The target is imidazole glycerol phosphate synthase subunit HisH, from bacteria.

Target sequence: MAATTTTSARRSTRGSRARYARRSNSIRARAGRSRRPRASSVAEALALIDYGAGNLHSVYNALMAAGAHHVTVTAEPGIVRGAQRIVLPGVGSYKACMEGLSAPDGLIEALEERVLDDGVPFLGICVGMQLLATRGVEHGITEGLDWIPGEVKPIERTDPAIKVPHMGWNDVLQARHHDGSELIEEGEAYFLHSYHFQPDDGHHVAAMTDHGGGLVAAVARDNMLGVQFHPEKSQGYGLALLERFLDWKPS

Starting minibinder sequence: MIEEIKEEAKEMFLEHMSVFNGRDEWFDLLFYIVRALLEYNGVPYTDQIVSEISEEVLDDALS

Predicted structure:
């Protein structure tokens, strides 16, 4: 008689969690590994933040395939404070993701201490990137982390040919800014979003994509990188990005 | 209007579902598609309505 109330109380996921990806990520990882020297991240603790949203299993598998060996899926502030790298995923609404991130006591404070004060490498994915903004504009305004000032708002369908969501493979085109650009190379990545991040300061734009006009594909500031696309769904391009992130030593 | 949204959502889902793995990720993909279609067509919605439509479309697409 081993059933517990905690297992029976856990609801099946409905858009707040993903299951781990199957073998497809490991095939891409093997192809990418033939070109990588020893990655320093193999021994380093990486916290993959689980606040109830994001493609957690696919992201976890992609990080492992890229050479991360000590990935902890967590929302616990104590574990976050010990991490040498942090990945913040997210899928769904801006408001739901911010509420989820705010719910564990002390989680945002631990993230701020580790990322802003201690300067560990940080990667935000999709909505995880968008949460770095000052605010999200959906059916109202939701205050964000404000680590990279700006606003997240709906993609405008100013032309009927502009599909929303922006969904599928598209180009990643480097902006003319440097520092963050070493991690973001030009290529093709898989996008899935209906909202886009507009930083207040163009210095933080690391890459663009063209979808009926320019949309921000990546942002960077100091030790923080954010991507609108899904590296965990972007095959060799995505794996290579994660490998560079795991080796990244921001100044 | 809802039936047209369901048909478009199913088409978008079938085009992209192979990138995603398993029912949970497929539901998340449809949730994203359905919410966007409702938003752009000016149809009021809640997360529950989006979820219900997404489940219906997922069941239809996999049948």
């Amino acid at each position: 008689m081993a059933a517990t109330t905690t297992t029976s109380a856990r609801r099946s996921t409905r858009g707040s969690r993903a299951r781990y990806a199957r073998r497809s990520n490991s095939i891409r990882a093997r192809a990418g590994r033939s070109r990588r020297p020893r990655a320093s991240s193999v021994a380093e603790a990486l916290a993959l933040i689980d606040y109830g949203a994001g493609n957690l299993h696919s992201v976890y598998n992609a990080l492992m395939a890229a050479g991360a060996h000590h990935v902890t899926v967590t929302a616990e502030p104590g574990i976050v404070r010990g991490a040498q790298r942090i990945v913040l995923p997210g899928v769904g609404s801006y408001k739901a993701c911010m509420e989820g991130l705010s719910a564990p006591d002390g989680l945002i404070e631990a993230l701020e201490e580790r990322v802003l004060d201690d300067g560990v490498p940080f990667l935000g994915i999709c909505v995880g990137m968008q949460l770095l903004a000052t605010r999200g504009v959906e059916h109202g305004i939701t205050e964000g982390l404000d680590w990279i000032p700006g606003e997240v708002k709906p993609i405008e369908r100013t032309d009927p040919a502009i599909k929303v969501p922006h969904m599928g493979w598209n180009d990643v085109l480097q902006a003319r800014h440097h520092d963050g650009s070493e991690l973001i190379e030009e290529g093709e990545a898989y996008f899935l979003h209906s909202y886009h991040f507009q930083p207040d300061d163009g210095h933080h734009v690391a890459a663009m994509t063209d979808h009926g006009g320019g949309l921000v594909a990546a942002v960077a500031r100091d030790n923080m990188l954010g991507v609108q696309f899904h590296p965990e769904k972007s095959q060799g391009y995505g794996l290579a990005l994660l490998e560079r992130f795991l080796d990244w030593k921001p100044s | 209007m809802i039936e047209e949204i369901k048909e478009e959502a199913k088409e978008m889902f079938l085009e992209h579902m192979s990138v995603f793995n398993g029912r949970d990720e497929w539901f998340d993909l449809l949730f994203y598609i359905v919410r966007a279609l409702l938003e752009y067509n000016g149809v009021p919605y809640t997360d529950q309505i989006v979820s219900e439509i997404s489940e219906e479309v997922l069941d239809d697409a996999l049948s």

All structures and binding outcomes here are computer predictions rather than measurements.

## Variant 1: positions 19 and 24

Problem: Binder Val19, in helix 1, rests against target Tyr190 and Lys233, while Asp24, in helix 2, forms a salt bridge with target Arg19. What does Val19Glu+Asp24Tyr do?

Solution: Predicted affinity falls sharply, so the starting design remains the incumbent. The binder shifts, Glu19 only grazes target Tyr190, and Tyr24 finds no lasting partner. Lost nonpolar packing, the lost salt bridge or both could be responsible.

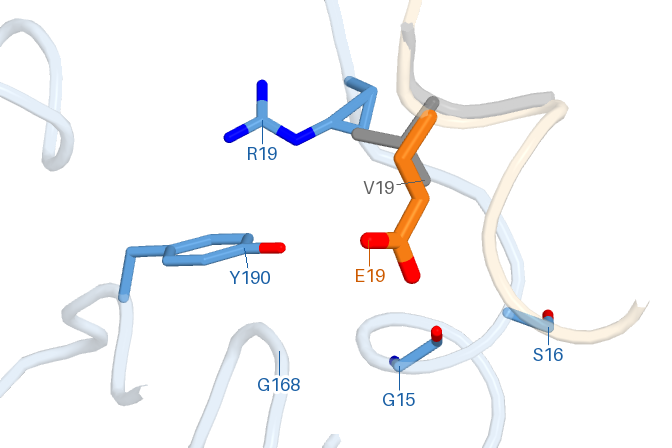
Val19Glu near target Arg19 and Tyr190, with the old binder overlaid on the new pose (old side chain gray, new orange, target blue). Here and below, any dashes link polar atoms that lie close in one sampled model; a bond that most other predictions lack is treated as absent in the text.

## Variant 2: positions 19 and 35

Problem: Binder Arg35, in helix 2, brushes target Ser93, Glu138 and Tyr195. How does Val19Asp+Arg35Leu fare, again replacing the valine beside target Tyr190 and Lys233?

Solution: It ranks far worse. Asp19 keeps only target Tyr190, Leu35 meets target Gly92, and in the shifted pose binder Glu25 loses its bonds to target Ser58 and Lys233. An acid may suit position 19 poorly, though neither variant isolates that change.

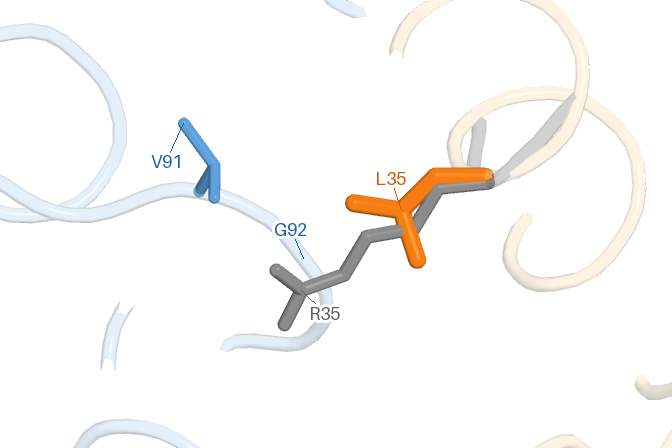
Arg35Leu beside target Val91 and Gly92, with the old binder overlaid on the new pose.

## Variant 3: positions 24 and 27

Problem: In binder helix 2, Asp24 pairs with target Arg19, whereas Phe27 makes no consistent contact. What follows from Asp24Pro+Phe27Trp?

Solution: This is expected to be a much weaker binder. The pose moves, and neither new residue holds on to the target. Proline may disturb the helix, but the bulkier tryptophan could also contribute.

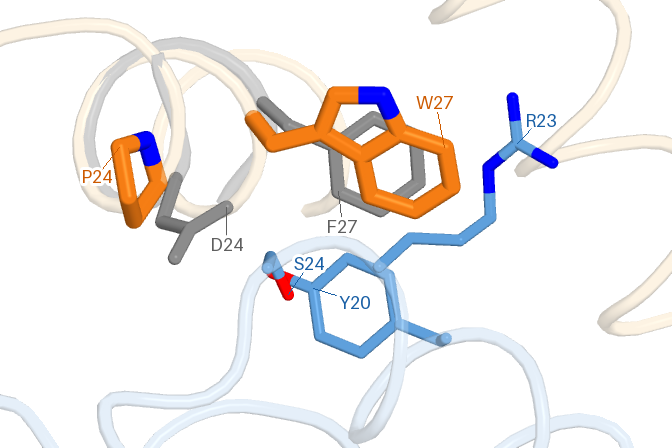
Asp24Pro+Phe27Trp near target Tyr20, Arg23 and Ser24, with the old binder overlaid on the new pose.

## Variant 4: positions 27 and 33

Problem: Binder Ile33, in helix 2, lies against target Met167. Does Phe27Leu+Ile33Arg, which also replaces the unengaged phenylalanine, help or hurt?

Solution: It ranks about the same, and the incumbent stays. Arg33 merely skims target Val164 and Pro165, but the binder resettles, bringing Arg35 against target Tyr195 and Asp47 into a hydrogen bond with target Ser93. These gains may offset the lost packing.

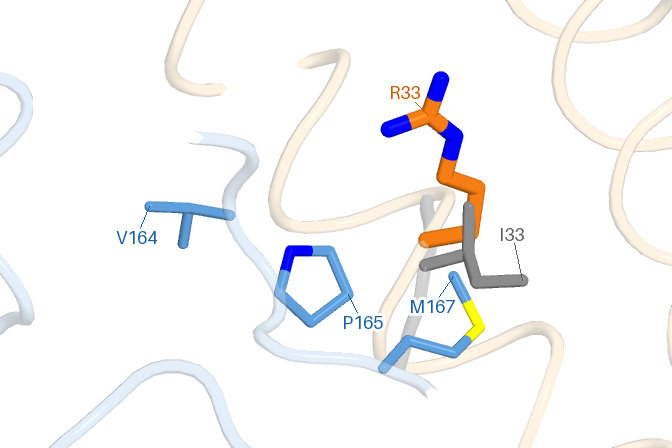
Ile33Arg with target Val164, Pro165 and Met167.

## Variant 5: position 40

Problem: Binder Tyr40, in helix 2, hydrogen-bonds to the backbone of target Ile155 and touches target Arg157 and Val164. What happens with Tyr40Val?

Solution: Predicted affinity rises, and this variant becomes the incumbent. Val40 retains only target Arg157, while binder Asp47 gains a hydrogen bond to target Ser93. The local contacts do not explain the improvement, although a smaller side chain may let the binder sit more comfortably.

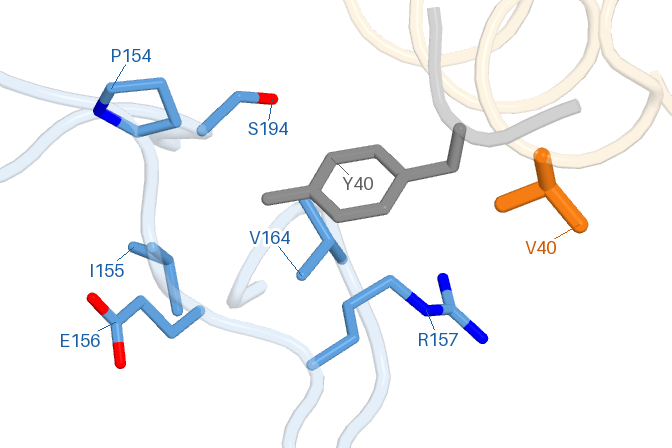
Tyr40Val with target Ile155, Arg157 and Val164.

## Variant 6: positions 16 and 33

Problem: Binder His16, in helix 1, hydrogen-bonds to target Tyr190 and, like Ile33, touches target Met167. Where does His16Val+Ile33Phe rank?

Solution: It ranks far worse. Both new residues reach target Met167, and Phe33 adds target Pro165, but valine cannot supply the hydrogen bond. That loss or crowding by the new ring may be the cost, and the pair cannot tell us which.

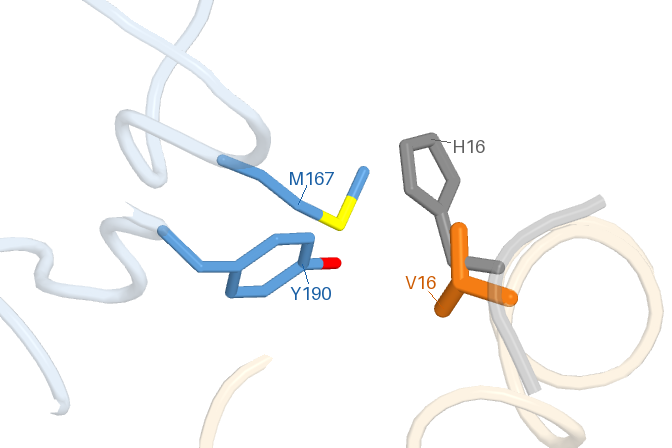
His16Val with target Met167 and Tyr190.

## Variant 7: position 25

Problem: Binder Glu25, in helix 2, touches target Asn55, hydrogen-bonds to target Ser58 and forms a salt bridge with target Lys233. What would you expect of Glu25Leu?

Solution: Predicted affinity falls steeply. The binder can no longer be placed reliably, so its new contacts are unknown. Leucine offers neither charge nor hydrogen bonding, which probably removes a polar anchor.

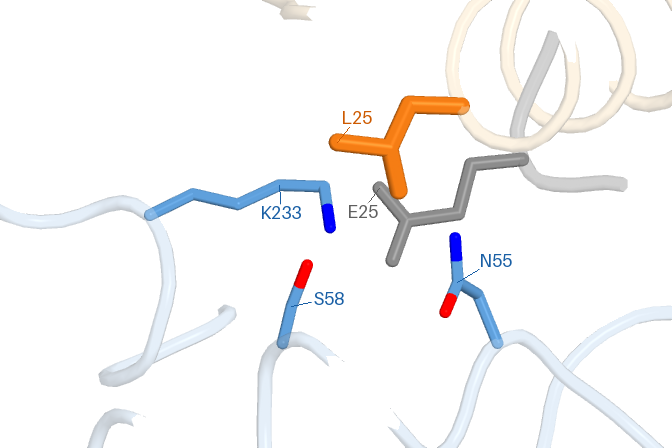
Glu25Leu with target Asn55, Ser58 and Lys233.

## Variant 8: position 21

Problem: Asn21, in the loop between the binder's first two helices, also hydrogen-bonds to target Ser58. How does Asn21Asp compare?

Solution: Predicted affinity is essentially unchanged, and the mutation is not kept. Asp21 makes only glancing contact with target His57, Ser58 and Lys233, and binder His16 loses its bond to target Tyr190. Neither lost hydrogen bond seems essential here.

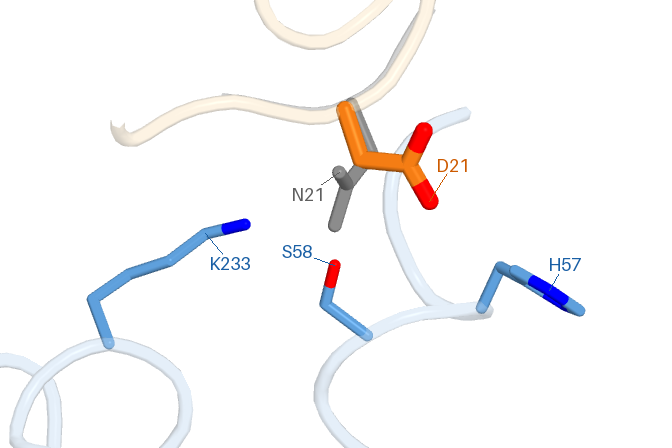
Asn21Asp with target His57, Ser58 and Lys233.

## Variant 9: position 24

Problem: In the incumbent, binder Asp24 just brushes target Arg23. What comes of removing its side chain with Asp24Gly?

Solution: The ranking holds about level, and the incumbent stays. Gly24 has no stable target contact. The aspartate appears dispensable in this pose, so we should hesitate to blame its loss alone for variants 1 and 3.

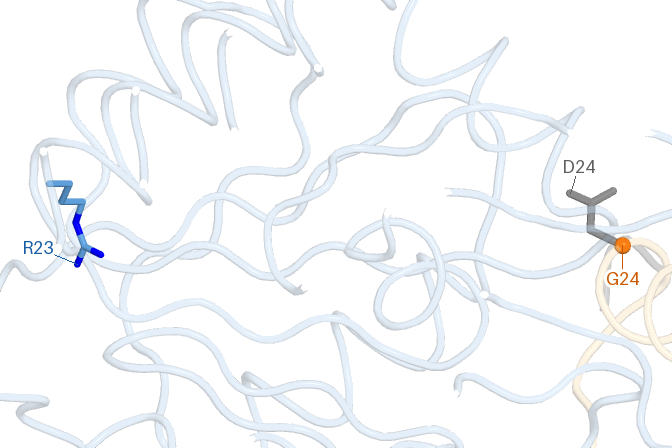
Asp24Gly with target Arg23.

## Variant 10: positions 20 and 32

Problem: Binder loop residue Phe20 nestles against target Tyr190, Leu192 and Lys233. Binder Tyr32, in helix 2, touches target Val91, Gly92, Leu192 and His193 and hydrogen-bonds to the Gly92 backbone. What does Phe20Trp+Tyr32Glu do?

Solution: The pair is expected to help, and both mutations are carried forward. In a shifted pose, Trp20 keeps the old ring's partners and adds target His230. Glu32 touches target Pro165, Leu192 and His193 and hydrogen-bonds to both backbone and side chain of target Ser194. A broader ring and a well-paired carboxylate are each plausible contributors, but neither is tested alone.

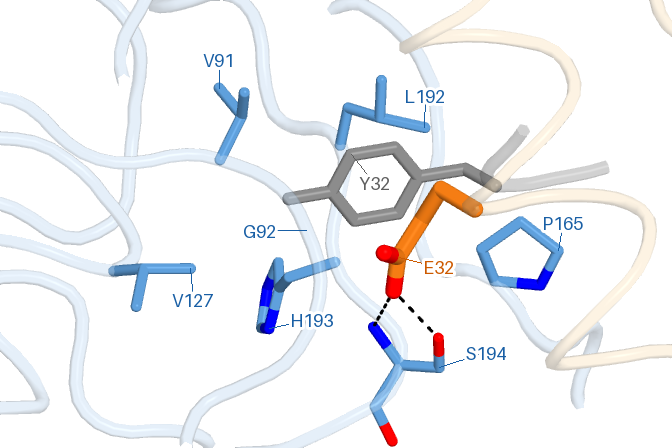
Tyr32Glu with target Gly92, Pro165, Leu192, His193 and Ser194.

## Variant 11: position 36

Problem: Binder Ala36, in helix 2, sits against target Val164 and Pro165. How does the longer side chain of Ala36Met fare?

Solution: A much weaker binder is expected. Met36 reaches target Pro165, Leu192, His193 and Ser194, but the pose moves, separating binder Trp20 from target His230 and binder Asp28 from target Val91. Methionine probably acts as a wedge where the helix needs to lie close.

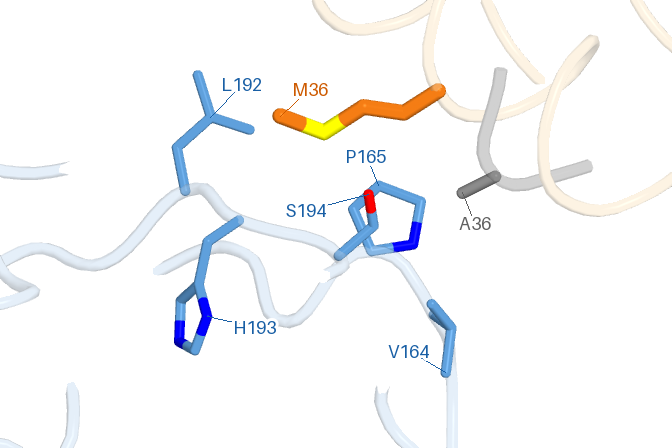
Ala36Met with target Val164, Pro165, Leu192, His193 and Ser194.

## Variant 12: position 25 again

Problem: Binder Glu25 now hydrogen-bonds to target Asn55 and Ser58 and pairs with target Lys233. What about Glu25Ser, which keeps the position polar?

Solution: It ranks worse. Ser25 scarcely reaches target Asn55 and Lys233. Being short and uncharged, it apparently cannot rebuild the glutamate's network.

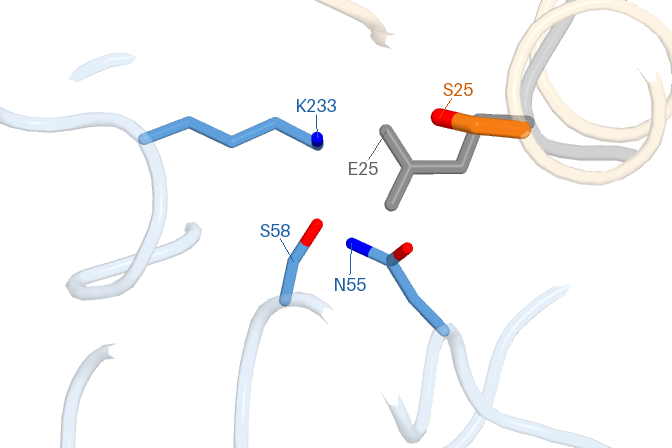
Glu25Ser with target Asn55, Ser58 and Lys233.

## Variant 13: position 39

Problem: Binder Glu39, in helix 2, has only marginal contact with target His139. What is the effect of Glu39Leu?

Solution: Predicted affinity rises, giving a new incumbent. Leu39 leans on target Tyr195. As the pose adjusts, binder Arg35 meets target Glu138, Val40 reaches target Val164, and binder Tyr45 trades a hydrogen bond with target His139 for one with Glu138. Leucine likely suits the aromatic neighbour, and it may also relieve repulsion from target Glu138.

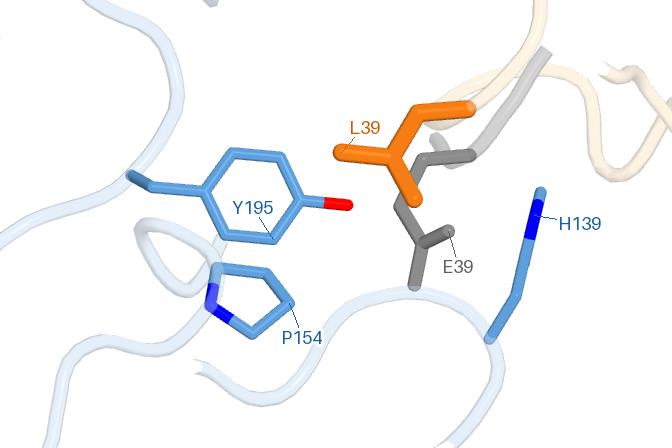
Glu39Leu with target His139, Pro154 and Tyr195.

## Variant 14: position 48

Problem: Binder Gln48, in helix 3, has no regular partner on the target. What does Gln48Glu change?

Solution: It ranks about level with the incumbent and is not adopted. A few contacts rearrange elsewhere, but Glu48 also stays unengaged, which probably explains why its charge matters little.

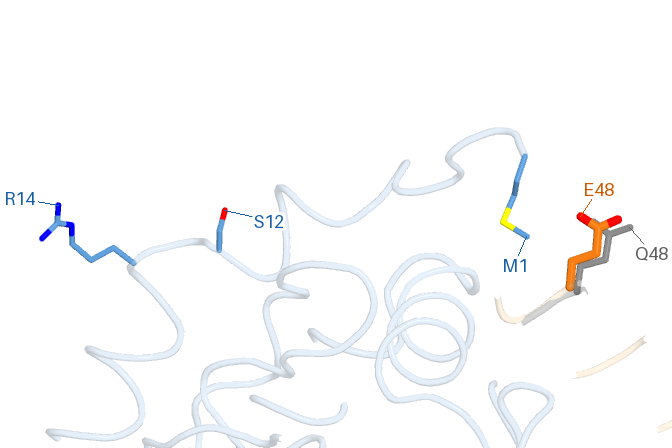
Gln48Glu with target Met1, Ser12 and Arg14.

## Variant 15: positions 25 and 36

Problem: Binder Glu25 engages target Asn55, Ser58 and Lys233, and binder Ala36 touches target Val164 and Pro165. How does Glu25Gln+Ala36Val do?

Solution: The pair is expected to hurt badly. Gln25 hydrogen-bonds to all three partners but forms no salt bridge, and Val36 adds target Ser194. Binder His16 and Trp20 both lose hydrogen bonds to target Tyr190. Lost charge and added bulk each fit earlier results, so either or both may be at work.

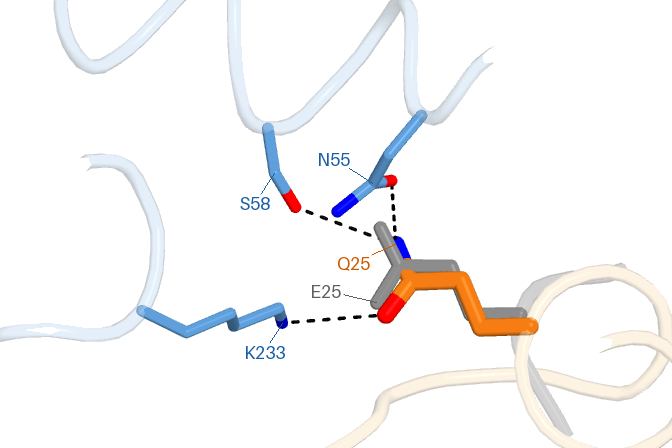
Glu25Gln with target Asn55, Ser58 and Lys233.

## Variant 16: position 20

Problem: Binder Trp20 lies among target Tyr190, Leu192, His230 and Lys233, hydrogen-bonding to the tyrosine. Where does Trp20Leu land?

Solution: Predicted affinity falls a long way. Leu20 touches only target Lys233, and the backbone of binder Val19 loses its hydrogen bond to that lysine. Hydrophobicity alone seems insufficient at a site that both aromatic rings could span.

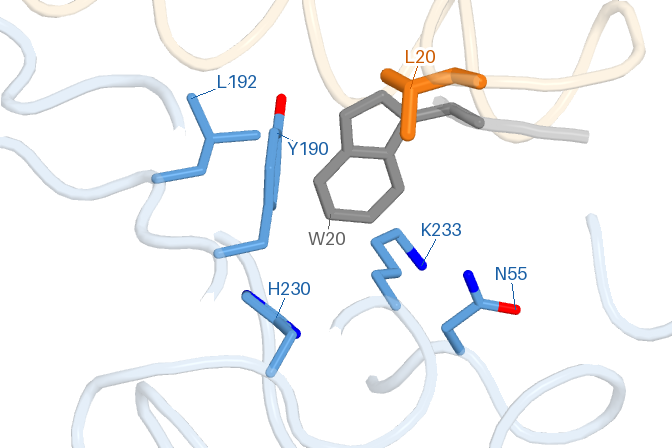
Trp20Leu with target Tyr190, Leu192, His230 and Lys233.

## What the predictions favor

The best design is variant 13, which carries Phe20Trp+Tyr32Glu+Glu39Leu+Tyr40Val and ranks far better than the start.

Final sequence: MIEEIKEEAKEMFLEHMSVWNGRDEWFDLLFEIVRALLLVNGVPYTDQIVSEISEEVLDDALS

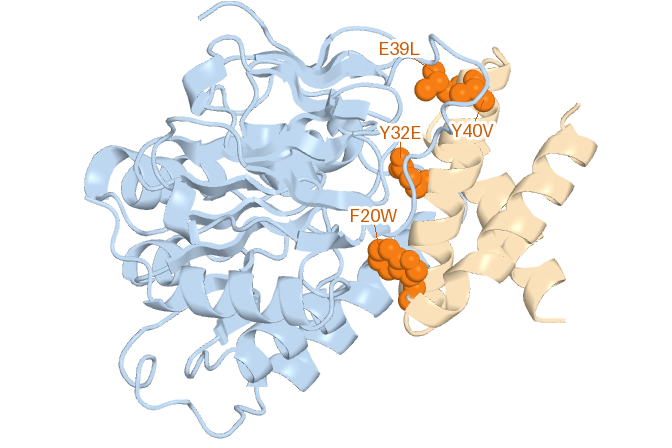
The final complex, with the target pale blue, the binder pale orange and side chains that differ from the start as orange spheres.

The predictions favor two anchors on the binder: a large aromatic residue at 20, spanning target Tyr190, Leu192, His230 and Lys233, and glutamate at 25, with the reach and charge to engage target Ser58 and Lys233. Along helix 2, they favor a small alanine at 36, leucine over glutamate at 39 beside target Tyr195, and valine over tyrosine at 40. Glutamate at 32 suits target Ser194, though it is favored only as a pair with Trp20.

Binder Met12, His16 and Ile33 cover target Met167, and Val19 rests on target Tyr190. Paired mutations argue for caution with acids at 19, proline at 24 with tryptophan at 27, and valine at 16 with phenylalanine at 33. The single changes tried at 21, 24 and 48 make little difference. The clearest things to avoid are leucine in place of the ring at 20, an uncharged residue at 25 and extra bulk at 36.